# Editing a Minibinder Against a TolC Family Protein

The target is a bacterial TolC family protein.

Target sequence: MVTPQGIENRLVALSKEVDESHQFLESAEYKYHTAKASYEIAIAQARLSFAGEKFRVQDVQDQALLICKDKYEALNVAEATVKAARANATRIRTQVDIARSIGTSVRASLEM

Starting binder sequence: DRRRRRRQREYLLEIIDEADQKAQEEIDELMEELDEMERRNRGKGDPEAIAFIKELRKMLTDNKEQIKKFREIFKELIKIIF

Backbone model:
Amino acid sequence: MVTPQGIENRLVALSKEVDESHQFLESAEYKYHTAKASYEIAIAQARLSFAGEKFRVQDVQDQALLICKDKYEALNVAEATVKAARANATRIRTQVDIARSIGTSVRASLEM
Amino acid sequence: DRRRRRRQREYLLEIIDEADQKAQEEIDELMEELDEMERRNRGKGDPEAIAFIKELRKMLTDNKEQIKKFREIFKELIKIIF
């Protein structure tokens, strides 16, 4: 059952979610870039550990990935977090836009 | 003009349903990605990574609930107003 208080409560919650979604997205993006940088440094260090030896390029890459498995996984999780944060932000923005459209339609109906 | 109000009602109900469907589909795709990540970690998983995947799943589930609540409340509002 729709009540004026139920509508107000949802709109207040939505307003709070706007601010929270920006903070969440910023945090997720920071964590992603941090995880990416950490992985890139680790993979470079692992590859350098084979310097001065005669290995095939693919063998070096495979061994470096195995050495850095945990950081690679952390990067994948951080990327999923960014995707989730973006989906959340998109949902909130869409709901705000719909709420504005409803308000515009209501105002137009009253001014006729 | 009832004809204009009916068109406004139908339009607003449609954009709410379309936004709901699109958001639910995007979240379902992300849930599938999380399922694959959990399968890769089975038996060899980092406990912190597994816990974080559960946290993401909870957040996505909460997001689906918020989408559903918005749809229910505002569709009913539109039916009352228009």

Every structure and outcome described here is a computed prediction, and none has been measured.

## 1. Q8H/N63Q/F74V

Problem: What is the binding verdict on Q8H/N63Q/F74V?

Solution: Unfavorable, with much weaker predicted binding. In the starting binder, Phe74 rests against the target's Arg10, Leu11 and Ile102, Asn63 hydrogen-bonds to target Asn88 and Arg91, and Gln8 grazes target Ser109. The variant cannot be placed reliably, so its contacts are unknown. Shrinking a well-packed ring to valine is a plausible cause, though no edit is tested alone. The starting design remains the parent sequence, on which the next variant is built.

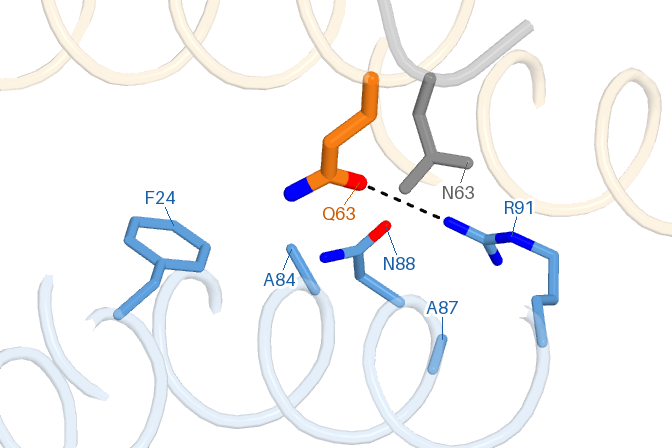
N63Q near target Asn88 and Arg91, with the old side chain gray, the new one orange and target residues blue. These views use one predicted model apiece and draw its polar contacts as dashes; the text follows the consensus of the predictions, so the two can differ.

## 2. N41Y

Problem: Suppose you could order the N41Y variant. Would you expect it to bind better or worse than the parent sequence?

Solution: Better; predicted binding improves. Binder Asn41, on the first helix, hydrogen-bonds to target Glu73. Tyrosine instead packs against Glu73 and hydrogen-bonds to target Asn76, so the gain probably comes from having both a broad ring and a polar tip. Nearby, binder Met37 gains contact with target Ala80, and binder loop residues Lys44 and Asp46 form backbone hydrogen bonds with target Lys69 and Glu73, respectively. N41Y joins the parent sequence.

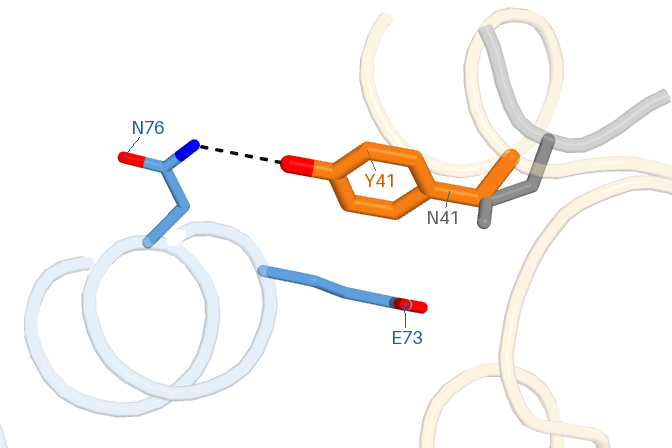
N41Y with target Glu73 and Asn76.

## 3. E33V/Q66E/E76K

Problem: Where does E33V/Q66E/E76K land relative to the parent sequence?

Solution: Far below it in predicted binding. Valine removes the salt bridge between binder Glu33 and target Lys83. Binder Gln66 hydrogen-bonds to target Arg10 and leans on Arg91; glutamate forms a salt bridge with Arg10 but sits close to the target's similarly charged Glu17. Binder position 76 touches target Val2 either way. The lost bridge and new repulsion may together outweigh the new attraction, and the edits are dropped.

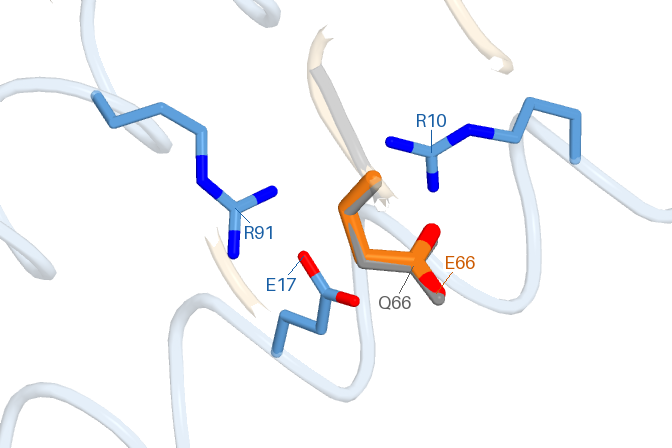
Q66E with target Arg10, Glu17 and Arg91.

## 4. A49L/N63Y/L77R

Problem: What is the verdict on A49L/N63Y/L77R, all on the binder's second helix?

Solution: Strongly unfavorable, as modelled. In the parent sequence, Ala49 skims target Glu73 and Val77, Asn63 hydrogen-bonds to target Asn88 and Arg91, and Leu77 lies against target Ile7. No dependable complex emerges for the variant. A charge beside nonpolar Ile7, or a bulky ring at binder position 63, could be responsible. The parent sequence stands.

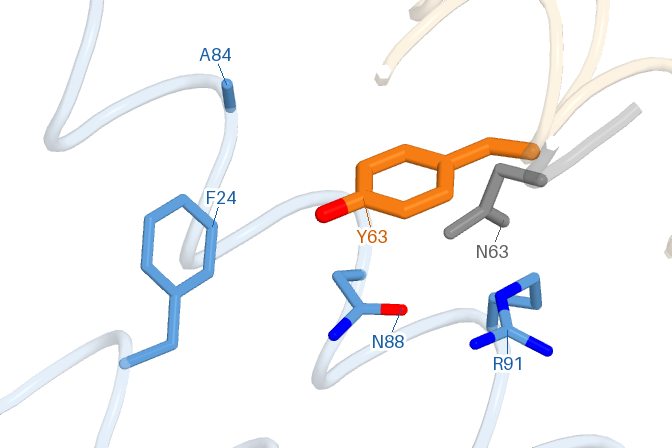
N63Y with target Phe24, Ala84, Asn88 and Arg91.

## 5. I81H

Problem: Should I81H bind better or worse than the parent sequence?

Solution: Neither; predicted binding is about the same. Near the end of the binder's second helix, histidine meets target Val106 just as isoleucine does, suggesting some tolerance here. Binder Phe74 gains contact with target Ala99, while binder Arg4 and Leu12 lose target Met112 and Ser101, respectively. The edit is not kept.

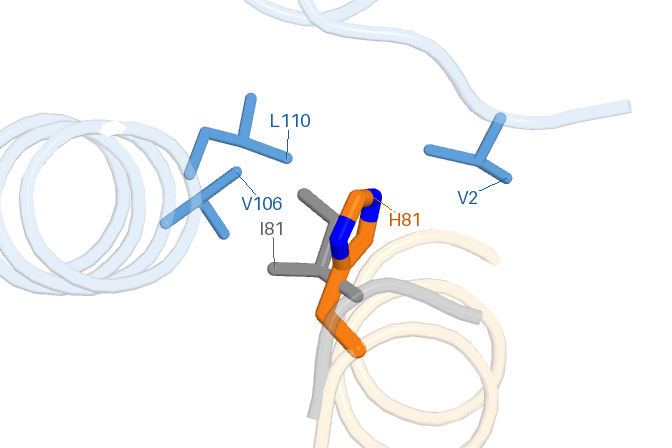
I81H with target Val2, Val106 and Leu110.

## 6. D1S

Problem: Where does D1S stand against the parent sequence?

Solution: On par, by prediction. Neither aspartate nor serine at the binder's first position holds a lasting contact with the target, which likely explains the indifference. Binder Arg4 loses contact with target Met112 at no apparent cost. The parent sequence keeps Asp1.

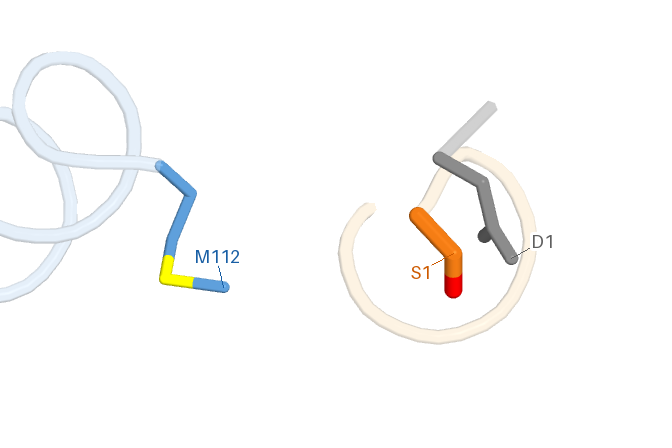
D1S with target Met112.

## 7. I16F/G45K/F74R

Problem: What is the binding verdict on I16F/G45K/F74R?

Solution: Unfavorable; computed binding is far weaker. In the parent sequence, Ile16 contacts target Ile98, Gly45 brushes target Glu73, and Phe74 nestles among target Ile7, Arg10, Leu11 and Ile102. The variant's placement is uncertain. Arginine at binder position 74 would bring a positive charge into a largely hydrophobic patch beside target Arg10, making it a reasonable suspect, although the other edits may contribute. None is carried forward.

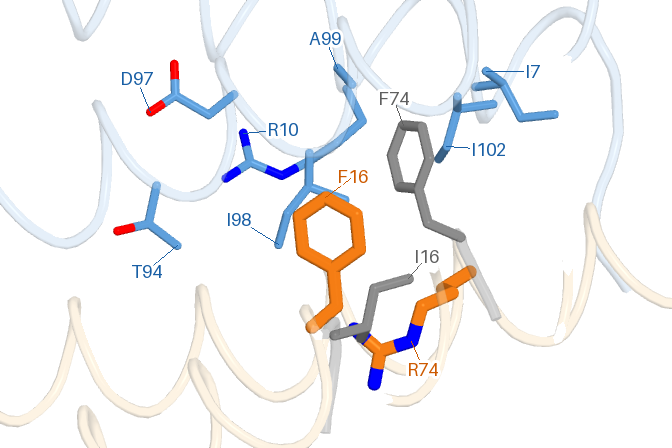
F74R and I16F, with the variant laid onto the earlier design's pose, near target Ile7, Arg10, Ile98 and Ile102.

## 8. G45K/F70N/I73E

Problem: If you ordered G45K/F70N/I73E, would you expect better or worse binding?

Solution: Much worse; predicted binding drops steeply. Binder Phe70 covers target Gln95 and Ile98 in the parent sequence. Binder Ile73 only just reaches target Val2, Ile7 and Arg10, as Gly45 does target Glu73. With no trustworthy structure for the variant, we can only infer that a small polar residue and an acid cover this hydrophobic stretch poorly. Losing the flexible glycine might also strain the loop. The parent sequence is unchanged.

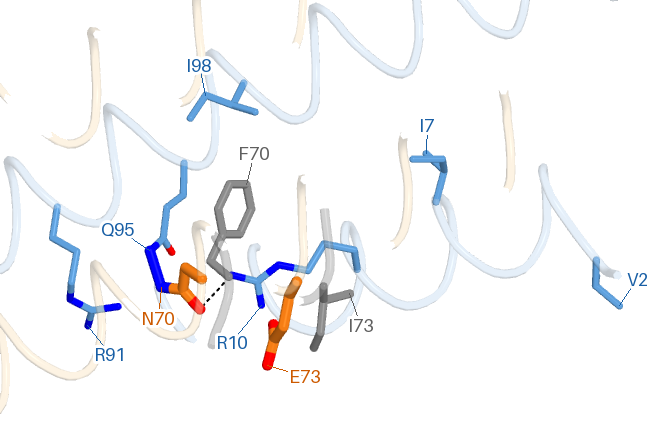
F70N and I73E with target Val2, Ile7, Arg10, Gln95 and Ile98.

## 9. I67D

Problem: Where does I67D land relative to the parent sequence?

Solution: Far below it, according to the prediction. Binder Ile67, on the second helix, packs against target Arg91. Aspartate keeps that contact and adds a salt bridge to Arg91 and a hydrogen bond to target Gln95. Meanwhile, binder Leu60 loses its packing with target Ala84, and binder Gln66 with Arg91.

Why do the new bonds not pay off? A carboxylate must shed water to enter an interface, and that cost, together with the lost packing, probably exceeds what they return. Ile67 stays.

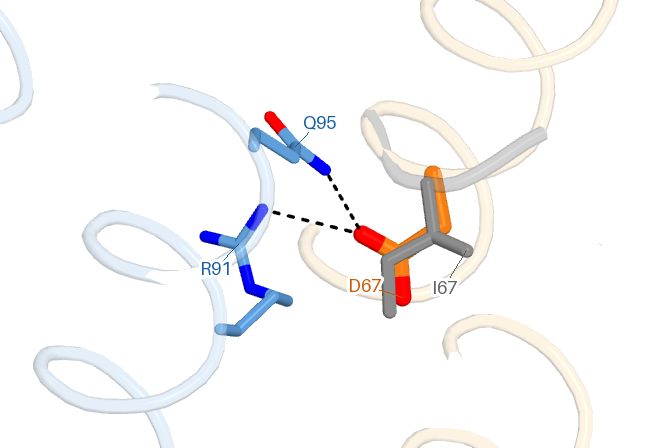
I67D with target Arg91 and Gln95.

## 10. L12V/D46A/Q66L

Problem: How would you judge L12V/D46A/Q66L?

Solution: Unfavorable, with weaker predicted binding. Binder Leu12 lies against target Ser101 and Ile102, whereas the shorter valine merely grazes Ser105. Binder Ala46 lacks the backbone hydrogen bond to target Glu73, and binder Leu66 keeps target Arg91 but gives up the hydrogen bond to Arg10. Contacts along the first helix also shift, gaining target Thr90 and Thr94 and losing Ala87, Asn76 and Val77. The losses appear to dominate, and the edits are set aside.

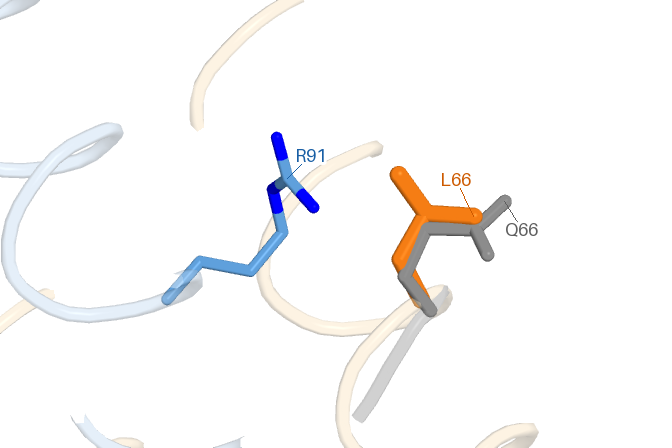
Q66L beside target Arg91, with the old binder laid onto the new pose.

## 11. L34S/D46I/L77A

Problem: Is L34S/D46I/L77A likely to bind better or worse than the parent sequence?

Solution: Worse; modelled binding falls sharply. Binder Ser34 loses leucine's light touch on target Ala80. Binder Ile46 packs against target Glu73 without the backbone hydrogen bond, and Ala77 contacts target Val2 where leucine reaches Ile7. The first helix also loses packing against target Asn76, Ala87 and Ile102. Thinner packing at several sites may add up, so no single edit takes the blame. The parent sequence stands.

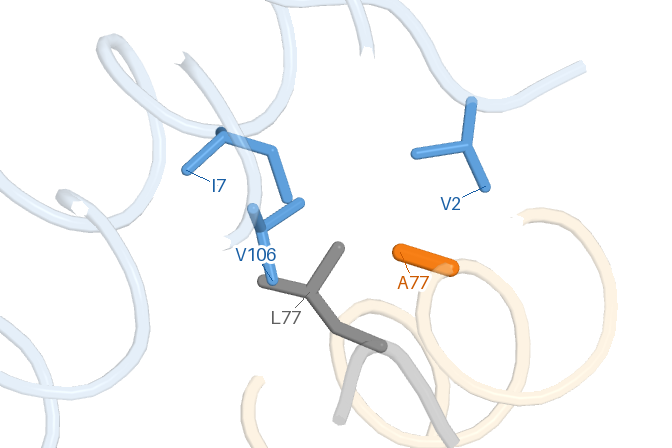
L77A with target Val2, Ile7 and Val106.

## 12. R5N/D46H/M59A

Problem: Where would you place R5N/D46H/M59A against the parent sequence?

Solution: Far below it in computed binding. In the parent sequence, Arg5 skims target Ser109, Asp46 has its backbone hydrogen bond to target Glu73, and Met59 sits against target Phe24 and Ala84. The variant finds no convincing bound arrangement. Alanine would plausibly leave a gap where methionine covers nonpolar surface, though the loop edit may matter too. These edits are dropped.

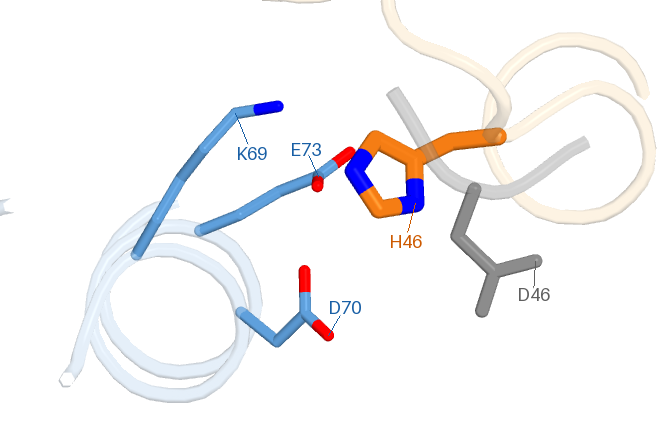
D46H near target Lys69, Asp70 and Glu73, with the variant laid onto the earlier design's pose.

## 13. L12R/E26K/F74Y

Problem: What is the binding verdict on L12R/E26K/F74Y?

Solution: Unfavorable, with far weaker binding expected. In the parent sequence, Leu12 and Phe74 both press on target Ile102, and Glu26 rests on target Ala87. The modelled complex is too uncertain to show new contacts. Arginine's charge or tyrosine's hydroxyl could be costly to bury beside Ile102, and the added positive charge may suit this arginine-bearing face poorly. Nothing is carried forward.

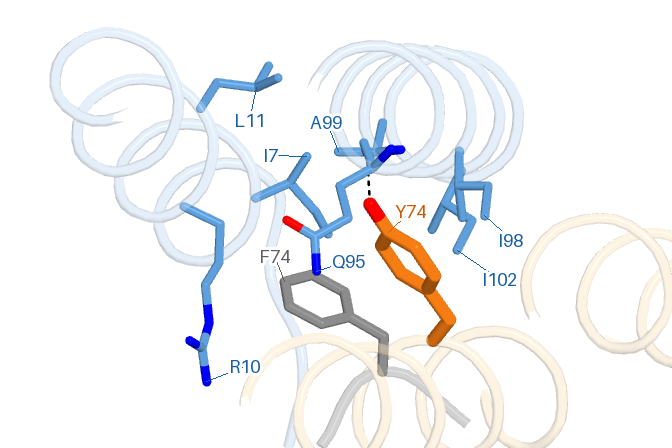
F74Y with target Ile7, Arg10, Leu11, Ala99 and Ile102.

## 14. L12F/M59W/I73F

Problem: Suppose you order L12F/M59W/I73F. Should it bind better or worse than the parent sequence?

Solution: Better; predicted binding improves. Binder Phe12 keeps leucine's contacts with target Ser101 and Ile102 and adds Ser105. Binder Trp59 keeps target Phe24 and Ala84 and adds Asn88. Where Ile73 hardly reaches the target, Phe73 settles against its Val2, Gly6, Ile7 and Arg10.

Larger rings seem to fill available space while preserving hydrophobic character, although their separate shares are unknown. The gain comes despite binder Ile16, Met37 and Leu60 losing some packing, and binder Asp46 approaching the like-charged target Asp70. All three edits join N41Y in the parent sequence.

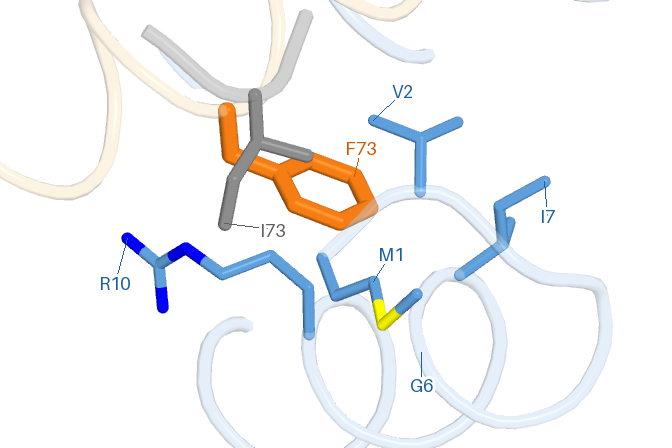
I73F with target Met1, Val2, Gly6, Ile7 and Arg10.

## 15. K44S/D46S/I80T

Problem: Where does K44S/D46S/I80T land relative to the parent sequence?

Solution: Level with it in predicted binding. The binder's new serines retain the backbone hydrogen bonds to target Lys69 and Glu73, and Ser46 touches target Asp70 without aspartate's repulsion. However, binder Thr80 loses isoleucine's contact with target Val2, and binder Phe73 loses Val2 as well. These effects may cancel, or each may be small. The edits are not adopted.

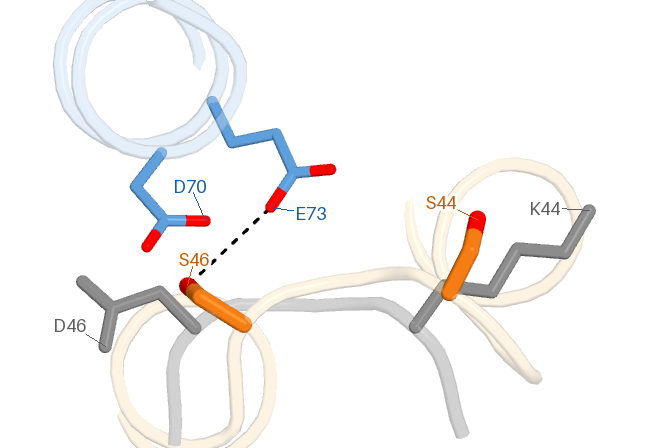
D46S and K44S with target Asp70 and Glu73.

## 16. Q8R/F52M/N63Q

Problem: What is the verdict on Q8R/F52M/N63Q?

Solution: Favorable, with stronger predicted binding. Binder Gln8 only brushes target Ser105 and Ser109, while the longer arginine hydrogen-bonds to Ser109. Binder Met52 contacts target Val77 as phenylalanine does, though binder Met37 loses that contact. Binder Asn63 hydrogen-bonds to target Asn88, whereas glutamine packs against Asn88 and hydrogen-bonds to Arg91.

Longer polar reach may explain the gain, but no edit is isolated. N63Q also appears in the first variant, which suggests that its companions, or the different parent sequence, account for that loss. All three edits are kept.

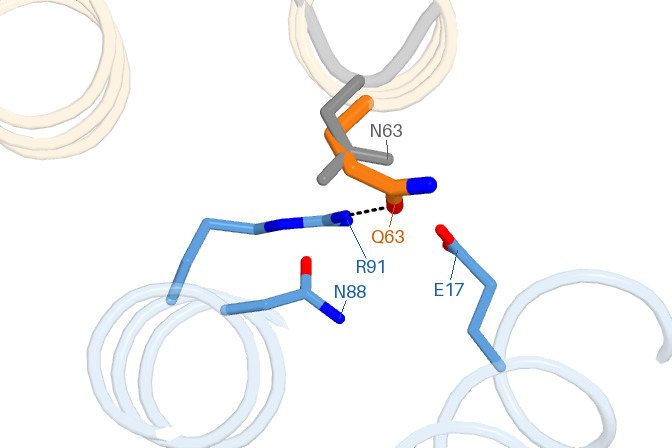
N63Q with target Glu17, Asn88 and Arg91.

## The resulting design

The best design carries Q8R/L12F/N41Y/F52M/M59W/N63Q/I73F. It is predicted to bind far better than the starting binder, with a confidently modelled interface.

Final sequence: DRRRRRRRREYFLEIIDEADQKAQEEIDELMEELDEMERRYRGKGDPEAIAMIKELRKWLTDQKEQIKKFREFFKELIKIIF

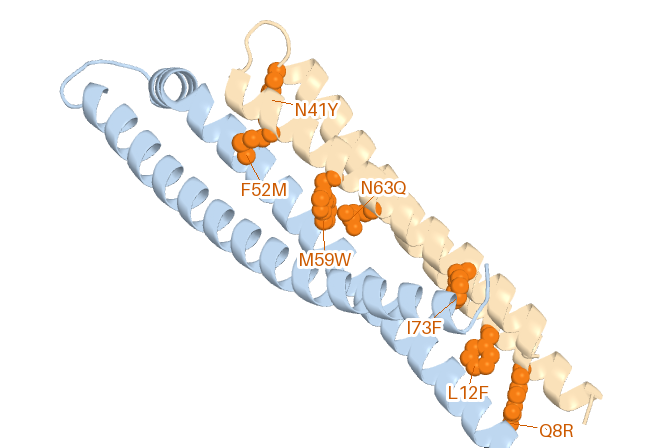
The whole final complex, with the target pale blue, the binder pale orange and side chains that differ from the start as orange spheres.

## What this target wants from a binder

The predictions favor a long hydrophobic face rich in aromatic rings. Binder Phe12, Phe70, Phe73, Phe74 and Leu77 cover the target patch around Val2, Ile7, Ile98 and Ile102. Farther along, binder Trp59 meets target Phe24 and Ala84, and nonpolar Ile67 lies against target Arg91.

They also favor polar groups that reach a partner: binder Tyr41 to target Asn76, Arg8 to target Ser109, Gln63 to target Arg91, and Glu33 to target Lys83. The binder loop at positions 44 and 46 makes backbone hydrogen bonds and appears to tolerate serine. Among the gains, only Tyr41 is demonstrated by a single edit.

The predictions argue against shrinking the central hydrophobic side chains or making them polar or charged, although most of that evidence comes from combined edits. The clearest warning is aspartate at binder position 67, where even a new salt bridge and hydrogen bond leave predicted binding far weaker.